The target is a sortase related acyltransferase from Lacticaseibacillus nasuensis.

Target sequence: MTTIRLATPADAPRLRNIYAHYVQTSTATFDLTAPSVGQFAEAQAEIQARFPYLVATTAAGVVGYAYAHDFASRAAYDWSVETSIYFAPAATGAGLGRQLYALLMQELMRQHVVTVTACITAENLASIRFHQRLGFTQVAAFPTIANKFGRWLGIVWLEKQLMPAPTLPAPVVAYPQLVPLAPQTLTN

Starting binder sequence: GLEELRRYFRSLDPEEREYLEAFLRVAERAIRNIDRLSARELFKALIIFNFFLELLKDNPDARKYIEEERRKFERQLREVLARERR

Co-folded model of the target and the binder:
């Protein structure tokens, strides 16, 4: 049985361990050193103070997560976010990413978010194709922007409109002000 | 204070202690600065307080301090949100 629910602070050690794997073994993130559990937990709470943070669970426990954060600090950007999604390697390829992102975007629309973005290392073609299948389009590329594992790396930016941009957008509502997503039991 | 909560956390396994102490430091700073906090900082503190209250469901004395601080933060949050709407 697979369930998608909001993260709680108790999830932080497990989510940090999923993330640390990618920090240590991949270019999916440009952190060079994995955050401590405390650092991860504080960043998670900072995100949840304004945006949804979702986890996917199975009988084995939490296997993946997705969240959104501010695209930029100036108030004119309030309607735009950047999303991130990570899965434990054994859980990839089961269609959970699509379902997790669908619920995340649904909750973001409830907040009046208009635009979602994703920043993906240019060599991660699988992630780029995954996002494109979900309606993202590439809008920018930086071919030589970061260094990890002794080599130079690029990024691409992808963008998706959750709705047509409204003439008079409603103010974004912080997620804690909304009725929270109830746990969702997934069927295949 | 939060000293009773800190003593309780010392009895937990080391990984749990580390991240709970990080939350405790965030909570302590928020309590000292409540009048200067943004809505987002108030929501963050309330997330942490609610989590502490779940951990302390079997310790009513330690819960009393956290419940009082939560009420203060909820009141402050209502005032901040009302100002932002105007």
């Amino acid at each position: 049985m697979t369930t998608i629910r909001l993260a709680t602070p108790a999830d932080a050690p497990r989510l940090r361990n999923i993330y640390a794997h990618y920090v240590q073994t991949s270019t999916a993130t440009f952190d060079l050193t994995a955050p401590s559990v405390g650092q991860f937990a504080e960043a998670q709470a900072e995100i949840q103070a304004r945006f949804p943070y979702l986890v996917a669970t199975t009988a084995a426990g939490v296997v993946g997560y997705a969240y959104a954060h501010d695209f930029a600090s100036r108030a004119a950007y309030d309607w735009s976010v950047e999303t991130s999604i990570y899965f434990a390697p054994a859980a990839t390829g089961a269609g959970l990413g699509r379902q997790l992102y669908a619920l995340l975007m649904q909750e973001l629309m409830r907040q009046h978010v208009v635009t979602v973005t994703a920043c993906i290392t240019a060599e991660n073609l699988a992630s780029i194709r995954f996002h494109q299948r979900l309606g993202f389009t590439q809008v920018a590329a930086f071919p030589t922007i970061a260094n990890k594992f002794g080599r130079w790396l690029g990024i691409v930016w992808l963008e998706k409109q959750l709705m047509p941009a409204p003439t008079l957008p409603a103010p974004v509502v912080a997620y804690p002000q909304l009725v929270p997503l109830a746990p969702q039991t997934l069927t295949n | 204070g939060l000293e009773e909560l800190r003593r309780y956390f010392r009895s937990l396994d080391p990984e749990e202690r580390e991240y709970l102490e990080a939350f405790l430091r965030v909570a302590e700073r928020a309590i000292r600065n409540i009048d200067r906090l943004s809505a987002r900082e108030l929501f963050k503190a309330l997330i942490i307080f609610n989590f502490f209250l779940e951990l302390l469901k079997d310790n009513p004395d330690a819960r009393k301090y956290i419940e009082e601080e939560r009420r203060k933060f909820e009141r402050q949050l209502r005032e901040v949100l009302a100002r932002e709407r105007r």

All structures and binding outcomes described here are computed predictions, not measurements.

## Design 1: F51E and L81R

Are F51E and L81R together predicted to help binding, hinder it, or do neither?

Result: A large hindrance. In the starting binder, F51 on helix 3 rests against the target's P9 and A10, and L81 on helix 4 meets the target's Q177. The edited binder cannot be placed reliably, so its contacts are unknown. Putting charges in place of hydrophobic side chains is a plausible cause, though neither edit can be blamed individually. The starting binder remains the working design.

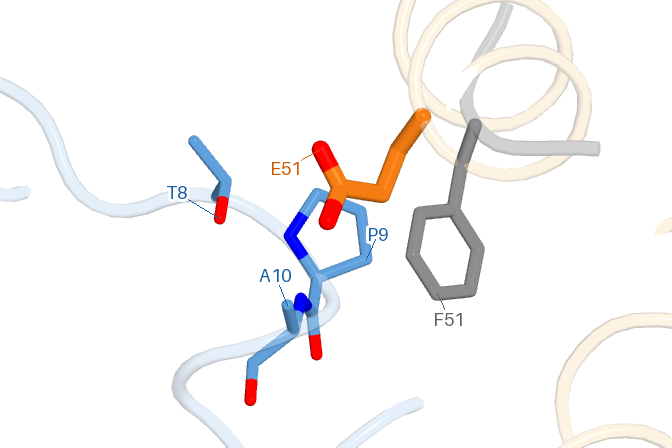
F51E near the target's T8, P9 and A10, with the variant laid onto the earlier pose, the old side chain in gray, the new in orange and target residues in blue. In every panel, a dashed line is a polar contact in that particular model; the description keeps to bonds found in a majority of the models.

## Design 2: F51L

What is the expected effect of F51L on binding?

Result: It is expected to diminish binding greatly. Leucine still reaches the target's P9 but loses A10, while the binder's F23 gains contact with the target's A45. Since leucine is also hydrophobic, that property alone seems insufficient here. The broad, flat phenylalanine ring probably covers this patch better. F51 stays.

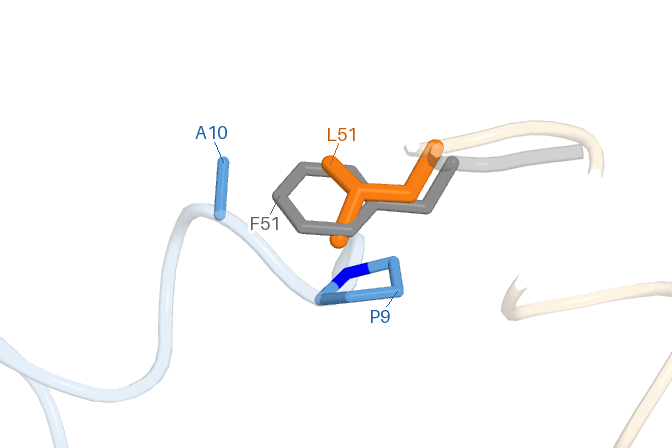
F51L beside the target's P9 and A10.

## Design 3: E15L and K44R

Would you expect E15L and K44R to loosen the binder's hold on the target?

Result: Yes, the predicted hold loosens. Position 15, on binder helix 2, has no lasting target contact with either side chain. On helix 3, K44 lies against the target's A45 and E46 and forms salt bridges with E42 and E46. Arginine keeps the A45 contact and the E46 bridge but loses the bridge to E42. Its bulkier tip may suit this acidic patch less well, although E15L could also contribute. Neither edit is kept.

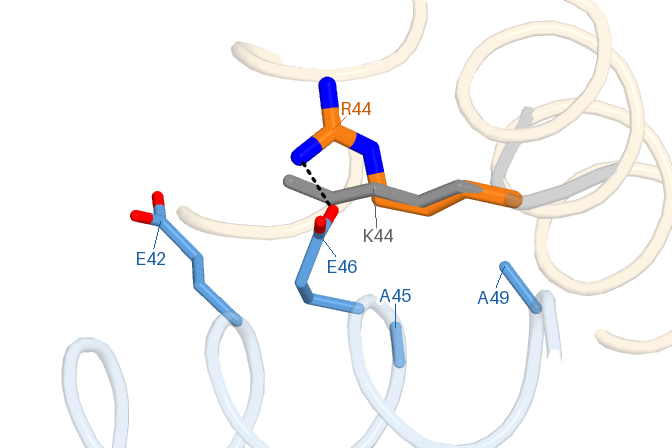
K44R with the target's E42, A45, E46 and A49.

## Design 4: I47Q

Does I47Q leave the predicted affinity intact?

Result: No, predicted affinity drops sharply. I47, on binder helix 3, sits against the target's Q48, and with glutamine in its place no dependable binding arrangement emerges. A polar neighbor need not call for a polar partner: isoleucine may be using the hydrocarbon part of Q48, where an amide would be a poor substitute. The working design keeps I47.

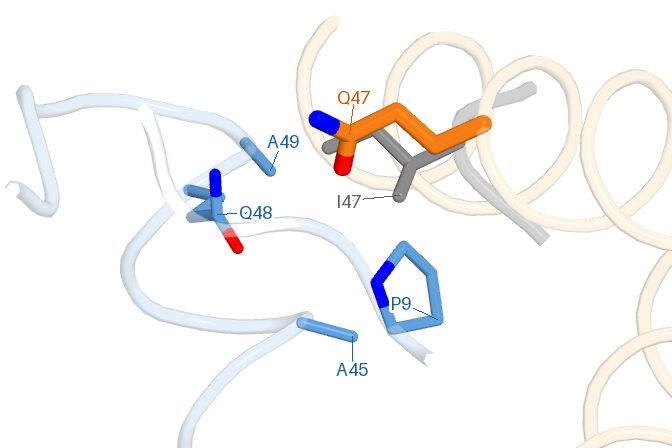
I47Q among the target's P9, A45, Q48 and A49.

## Design 5: I47V

What is the modelled binding outcome of I47V?

Result: A large reduction. Where isoleucine sits firmly against the target's Q48, valine only grazes Q48 and P9. The binder's R40 also loses its hydrogen bond to the backbone of the target's E46. Valine is just one carbon smaller, so together with I47Q this suggests that the site needs both isoleucine's reach and its nonpolar character. The edit is dropped.

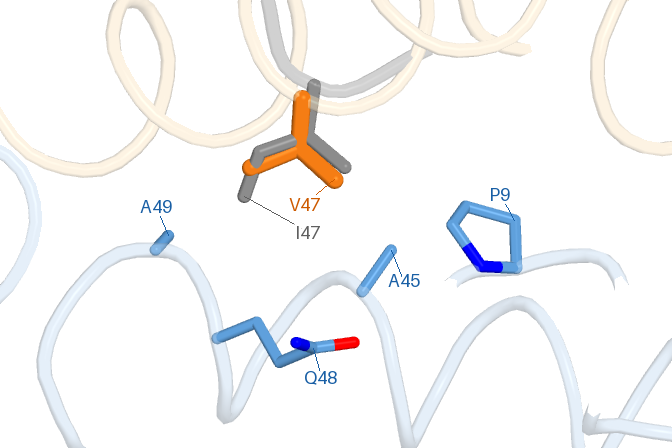
I47V with the target's P9, A45, Q48 and A49.

## Design 6: E15M and L81N

What is the predicted verdict on E15M with L81N: a help, a hindrance, or neither?

Result: A large hindrance. Methionine at binder position 15 brushes the target's V37, where glutamate has no stable contact. At position 81, leucine's contact with the target's Q177 fades to a light touch with asparagine. The more polar side chain may give up useful packing, but the two effects cannot be separated. The working design is unchanged.

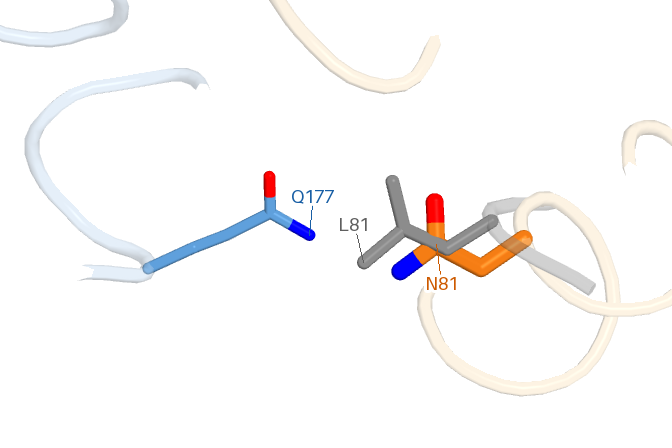
L81N next to the target's Q177.

## Design 7: F43R and K44R

In short, how are F43R and K44R expected to affect binding?

Result: They are expected to weaken it greatly. F43, on binder helix 3, lies against the target's A49, A174, P176 and Q177. Arginine keeps these neighbors and adds a hydrogen bond to Q177. At position 44, the A45 and E46 contacts remain, but arginine again lacks the E42 salt bridge.

The contacts change too little to explain so large a loss. One possibility is that the new hydrogen bond cannot repay the cost of putting a charge among alanines and a proline, though F43R is not tried alone. Both edits are discarded.

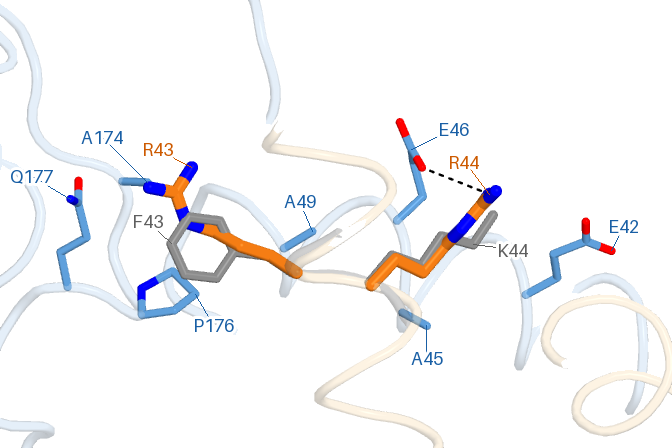
F43R and K44R with the target's E42, A45, E46, A49, A174, P176 and Q177.

## Design 8: F23L

Would you expect F23L to loosen the binder's grip?

Result: No, it is predicted to tighten it. F23, on binder helix 2, touches the target's P9 and A41, whereas leucine retains only A41. Losing a contact does not itself explain the gain. The smaller side chain may let the helix settle more comfortably against the target while keeping this spot hydrophobic. F23L becomes part of the working design.

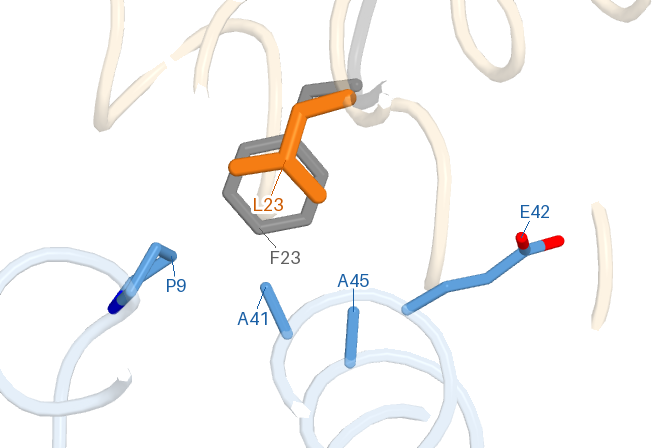
F23L near the target's P9, A41, E42 and A45.

## Design 9: Y8R and L77A

With Y8R and L77A added, does the computed affinity stay intact?

Result: It does more than that: computed affinity increases. Neither position 8, on binder helix 1, nor position 77, on helix 4, makes a sustained target contact before or after. Elsewhere, a salt bridge between the binder's R29 and the target's E42 is lost. The contacts do not account for the improvement, which may come indirectly from how the binder's helices sit together. Both edits join F23L in the working design, with neither credited separately.

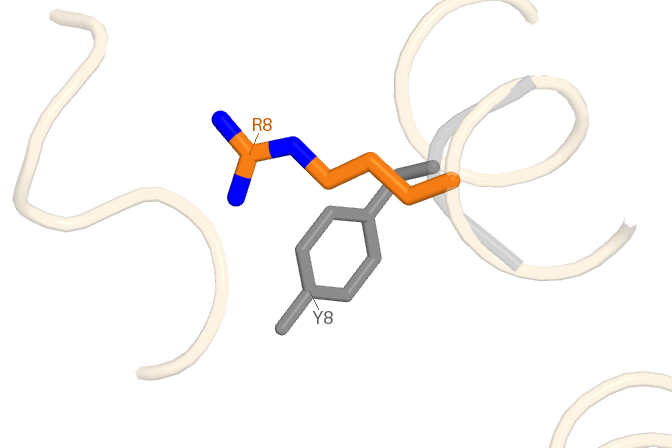
Y8R, with no target residue close enough to be drawn.

## Design 10: F43L and F51W

What binding outcome is predicted for F43L with F51W?

Result: A large reduction. The working design holds F43 against the target's A49, A174, P176 and Q177, and F51 against P9 and A10. After the edits, the binder's position on the target is too uncertain to read contacts from. Leucine may cover too little of the first patch, or tryptophan may crowd the second. Both phenylalanines stay.

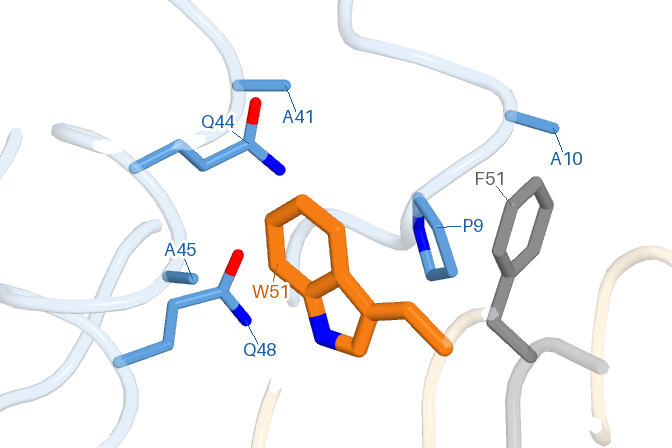
F51W with the target's P9, A10, A41, Q44, A45 and Q48.

## Design 11: E18H and Y19M

Do the predictions make E18H and Y19M a help, a hindrance, or neither?

Result: A large hindrance. Both positions lie on binder helix 2. In the working design, E18 hydrogen-bonds to the target's S36 and the backbone of G38, while histidine finds no regular partner. Y19 hydrogen-bonds to the backbone of the target's P9 and nestles against A12, P13, V37 and A41. Methionine keeps P13, V37 and A41 but loses A12 and the hydrogen bond.

Elsewhere, the binder's R29 regains its salt bridge with the target's E42, and its R40 slips off A49. The lost hydrogen bonds probably help to position helix 2, though each edit's share is unknown. Neither is carried forward.

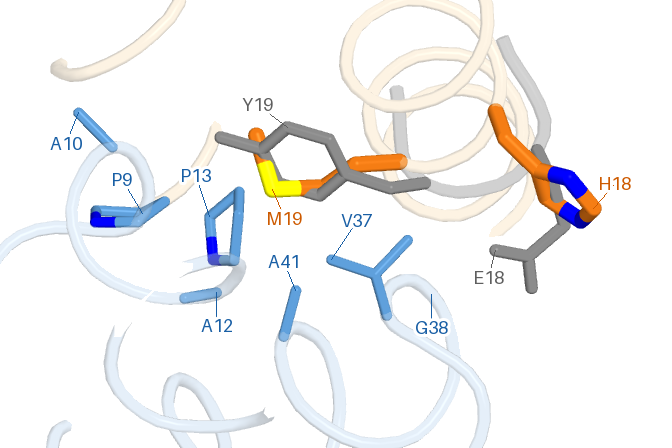
Y19M and E18H with the target's P9, A10, A12, P13, V37, G38 and A41.

## Design 12: Y19N and R40Y

What effect should Y19N and R40Y be expected to have on binding?

Result: Binding is expected to fall steeply. R40, on binder helix 3, forms salt bridges with the target's E46 and D70, hydrogen-bonds to the E46 backbone, and lies along E46, A49 and R50. The variant has no trustworthy placement on the target. Tyrosine cannot supply arginine's positive charge, and asparagine is probably too short and polar to replace Y19 between the target's P9 and V37. Either could be responsible, and the working design keeps Y19 and R40.

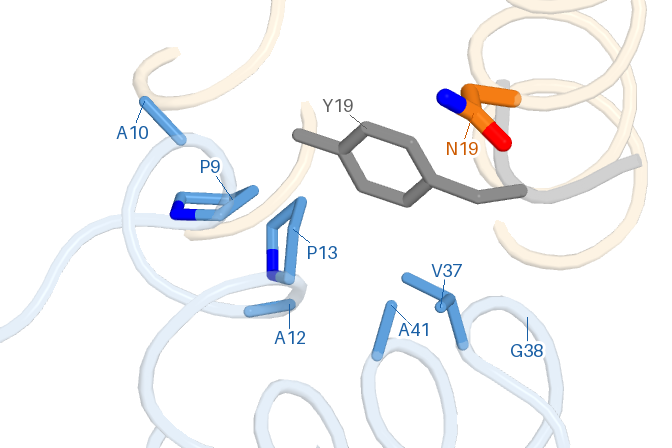
Y19N near the target's P9, A10, A12, P13, V37, G38 and A41, with the variant laid onto the earlier pose.

## Design 13: E18G and R40N

Would you expect E18G and R40N to slacken the hold on the target?

Result: Yes, the modelled hold becomes far looser. Glycine loses E18's hydrogen bonds to the target's S36 and G38 and only skims G38, with which the binder's A22 also loses contact. Asparagine at position 40 maintains none of arginine's interactions, including the salt bridges to the target's E46 and D70. Removing polar anchors from both helices likely explains the loss, and glycine may also destabilize helix 2. Both edits are set aside.

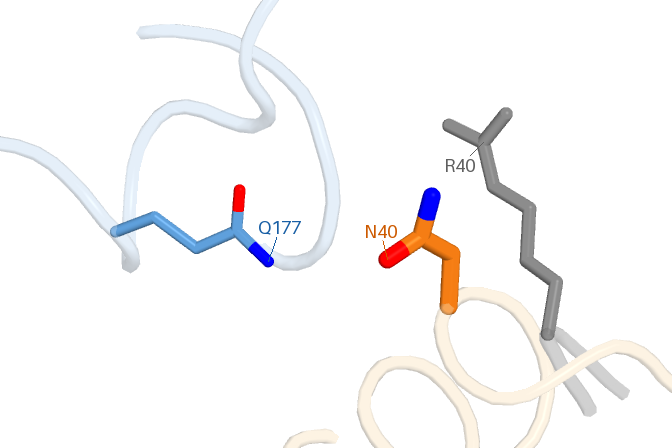
R40N and the target's Q177, with the old binder laid onto the new pose.

## Design 14: E18R

Is the predicted affinity preserved with E18R?

Result: No, predicted affinity drops. Arginine gives up the hydrogen bonds to the target's S36 and G38 without settling on another partner, and the binder's A22 again comes away from G38. Glutamate can accept hydrogen bonds from a serine hydroxyl and a backbone NH, whereas arginine's side chain is a donor, which likely makes it a mismatch. E18 is retained.

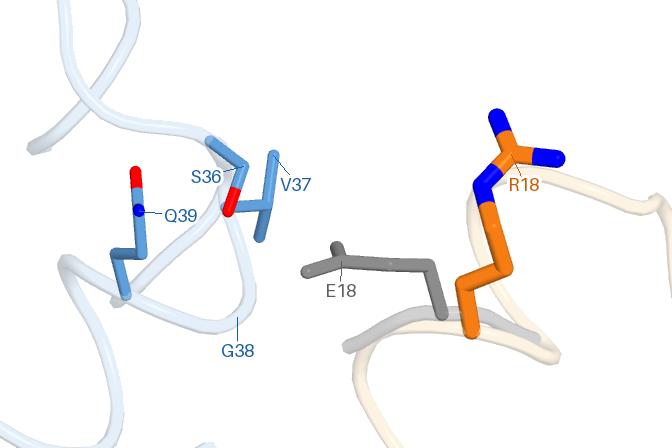
E18R beside the target's S36, V37, G38 and Q39.

## Design 15: E18N

What is the computed outcome of E18N for binding?

Result: A reduction. Asparagine can accept hydrogen bonds, yet it loses those to the target's S36 and G38 and makes no persistent contact. As histidine, glycine and arginine also fail to reproduce these bonds, the site appears to need glutamate's combination of reach and a charged acceptor group. The edit is not kept.

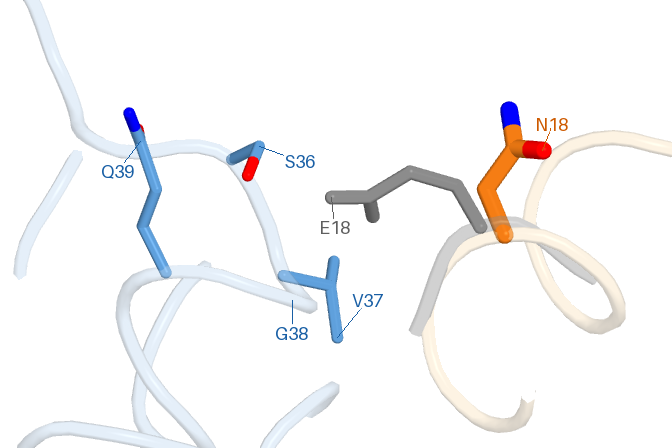
E18N beside the target's S36, V37, G38 and Q39.

## The final design and what the target favors

The best binder overall is design 9, which carries Y8R, F23L and L77A and is predicted to bind far better than the starting binder, with a confidently modelled interface.

Final binder sequence: GLEELRRRFRSLDPEEREYLEALLRVAERAIRNIDRLSARELFKALIIFNFFLELLKDNPDARKYIEEERRKFERQAREVLARERR

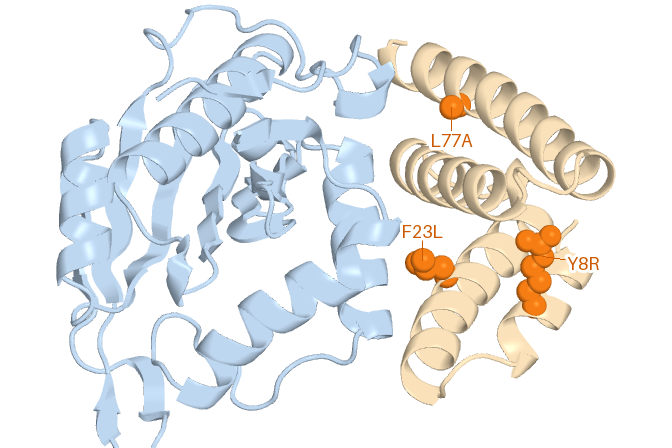
The whole final complex, with the target in pale blue, the binder in pale orange and the side chains that differ from the start as orange spheres.

On binder helix 2, the predictions favor glutamate at 18 to accept hydrogen bonds from the target's S36 and G38. They favor tyrosine at 19, which combines a hydrogen bond to the P9 backbone with packing around P13 and V37, and leucine over phenylalanine at 23, against A41. The binder's E15, A22 and V26 complete this face, meeting the target's V37, G38 and E42 respectively.

On helix 3, they favor phenylalanine at 51 over the target's P9 and A10, and isoleucine at 47, which in the final design touches P9, Q48 and A49. They also support arginine at 40 for the target's E46 and D70, phenylalanine at 43 for the patch around A49 and P176, and lysine at 44 for E46. On helix 4, leucine suits position 81, against the target's Q177. The evidence for positions 19, 40, 43, 44 and 81 is less direct, since they are edited only in pairs.

The predictions argue against shrinking the side chains at 47 or 51, putting polar or charged groups at the hydrophobic contacts, and removing the polar anchors at 18, 19 and 40. Even a conservative swap can be costly, and an extra hydrogen bond or salt bridge does not guarantee a better predicted binder.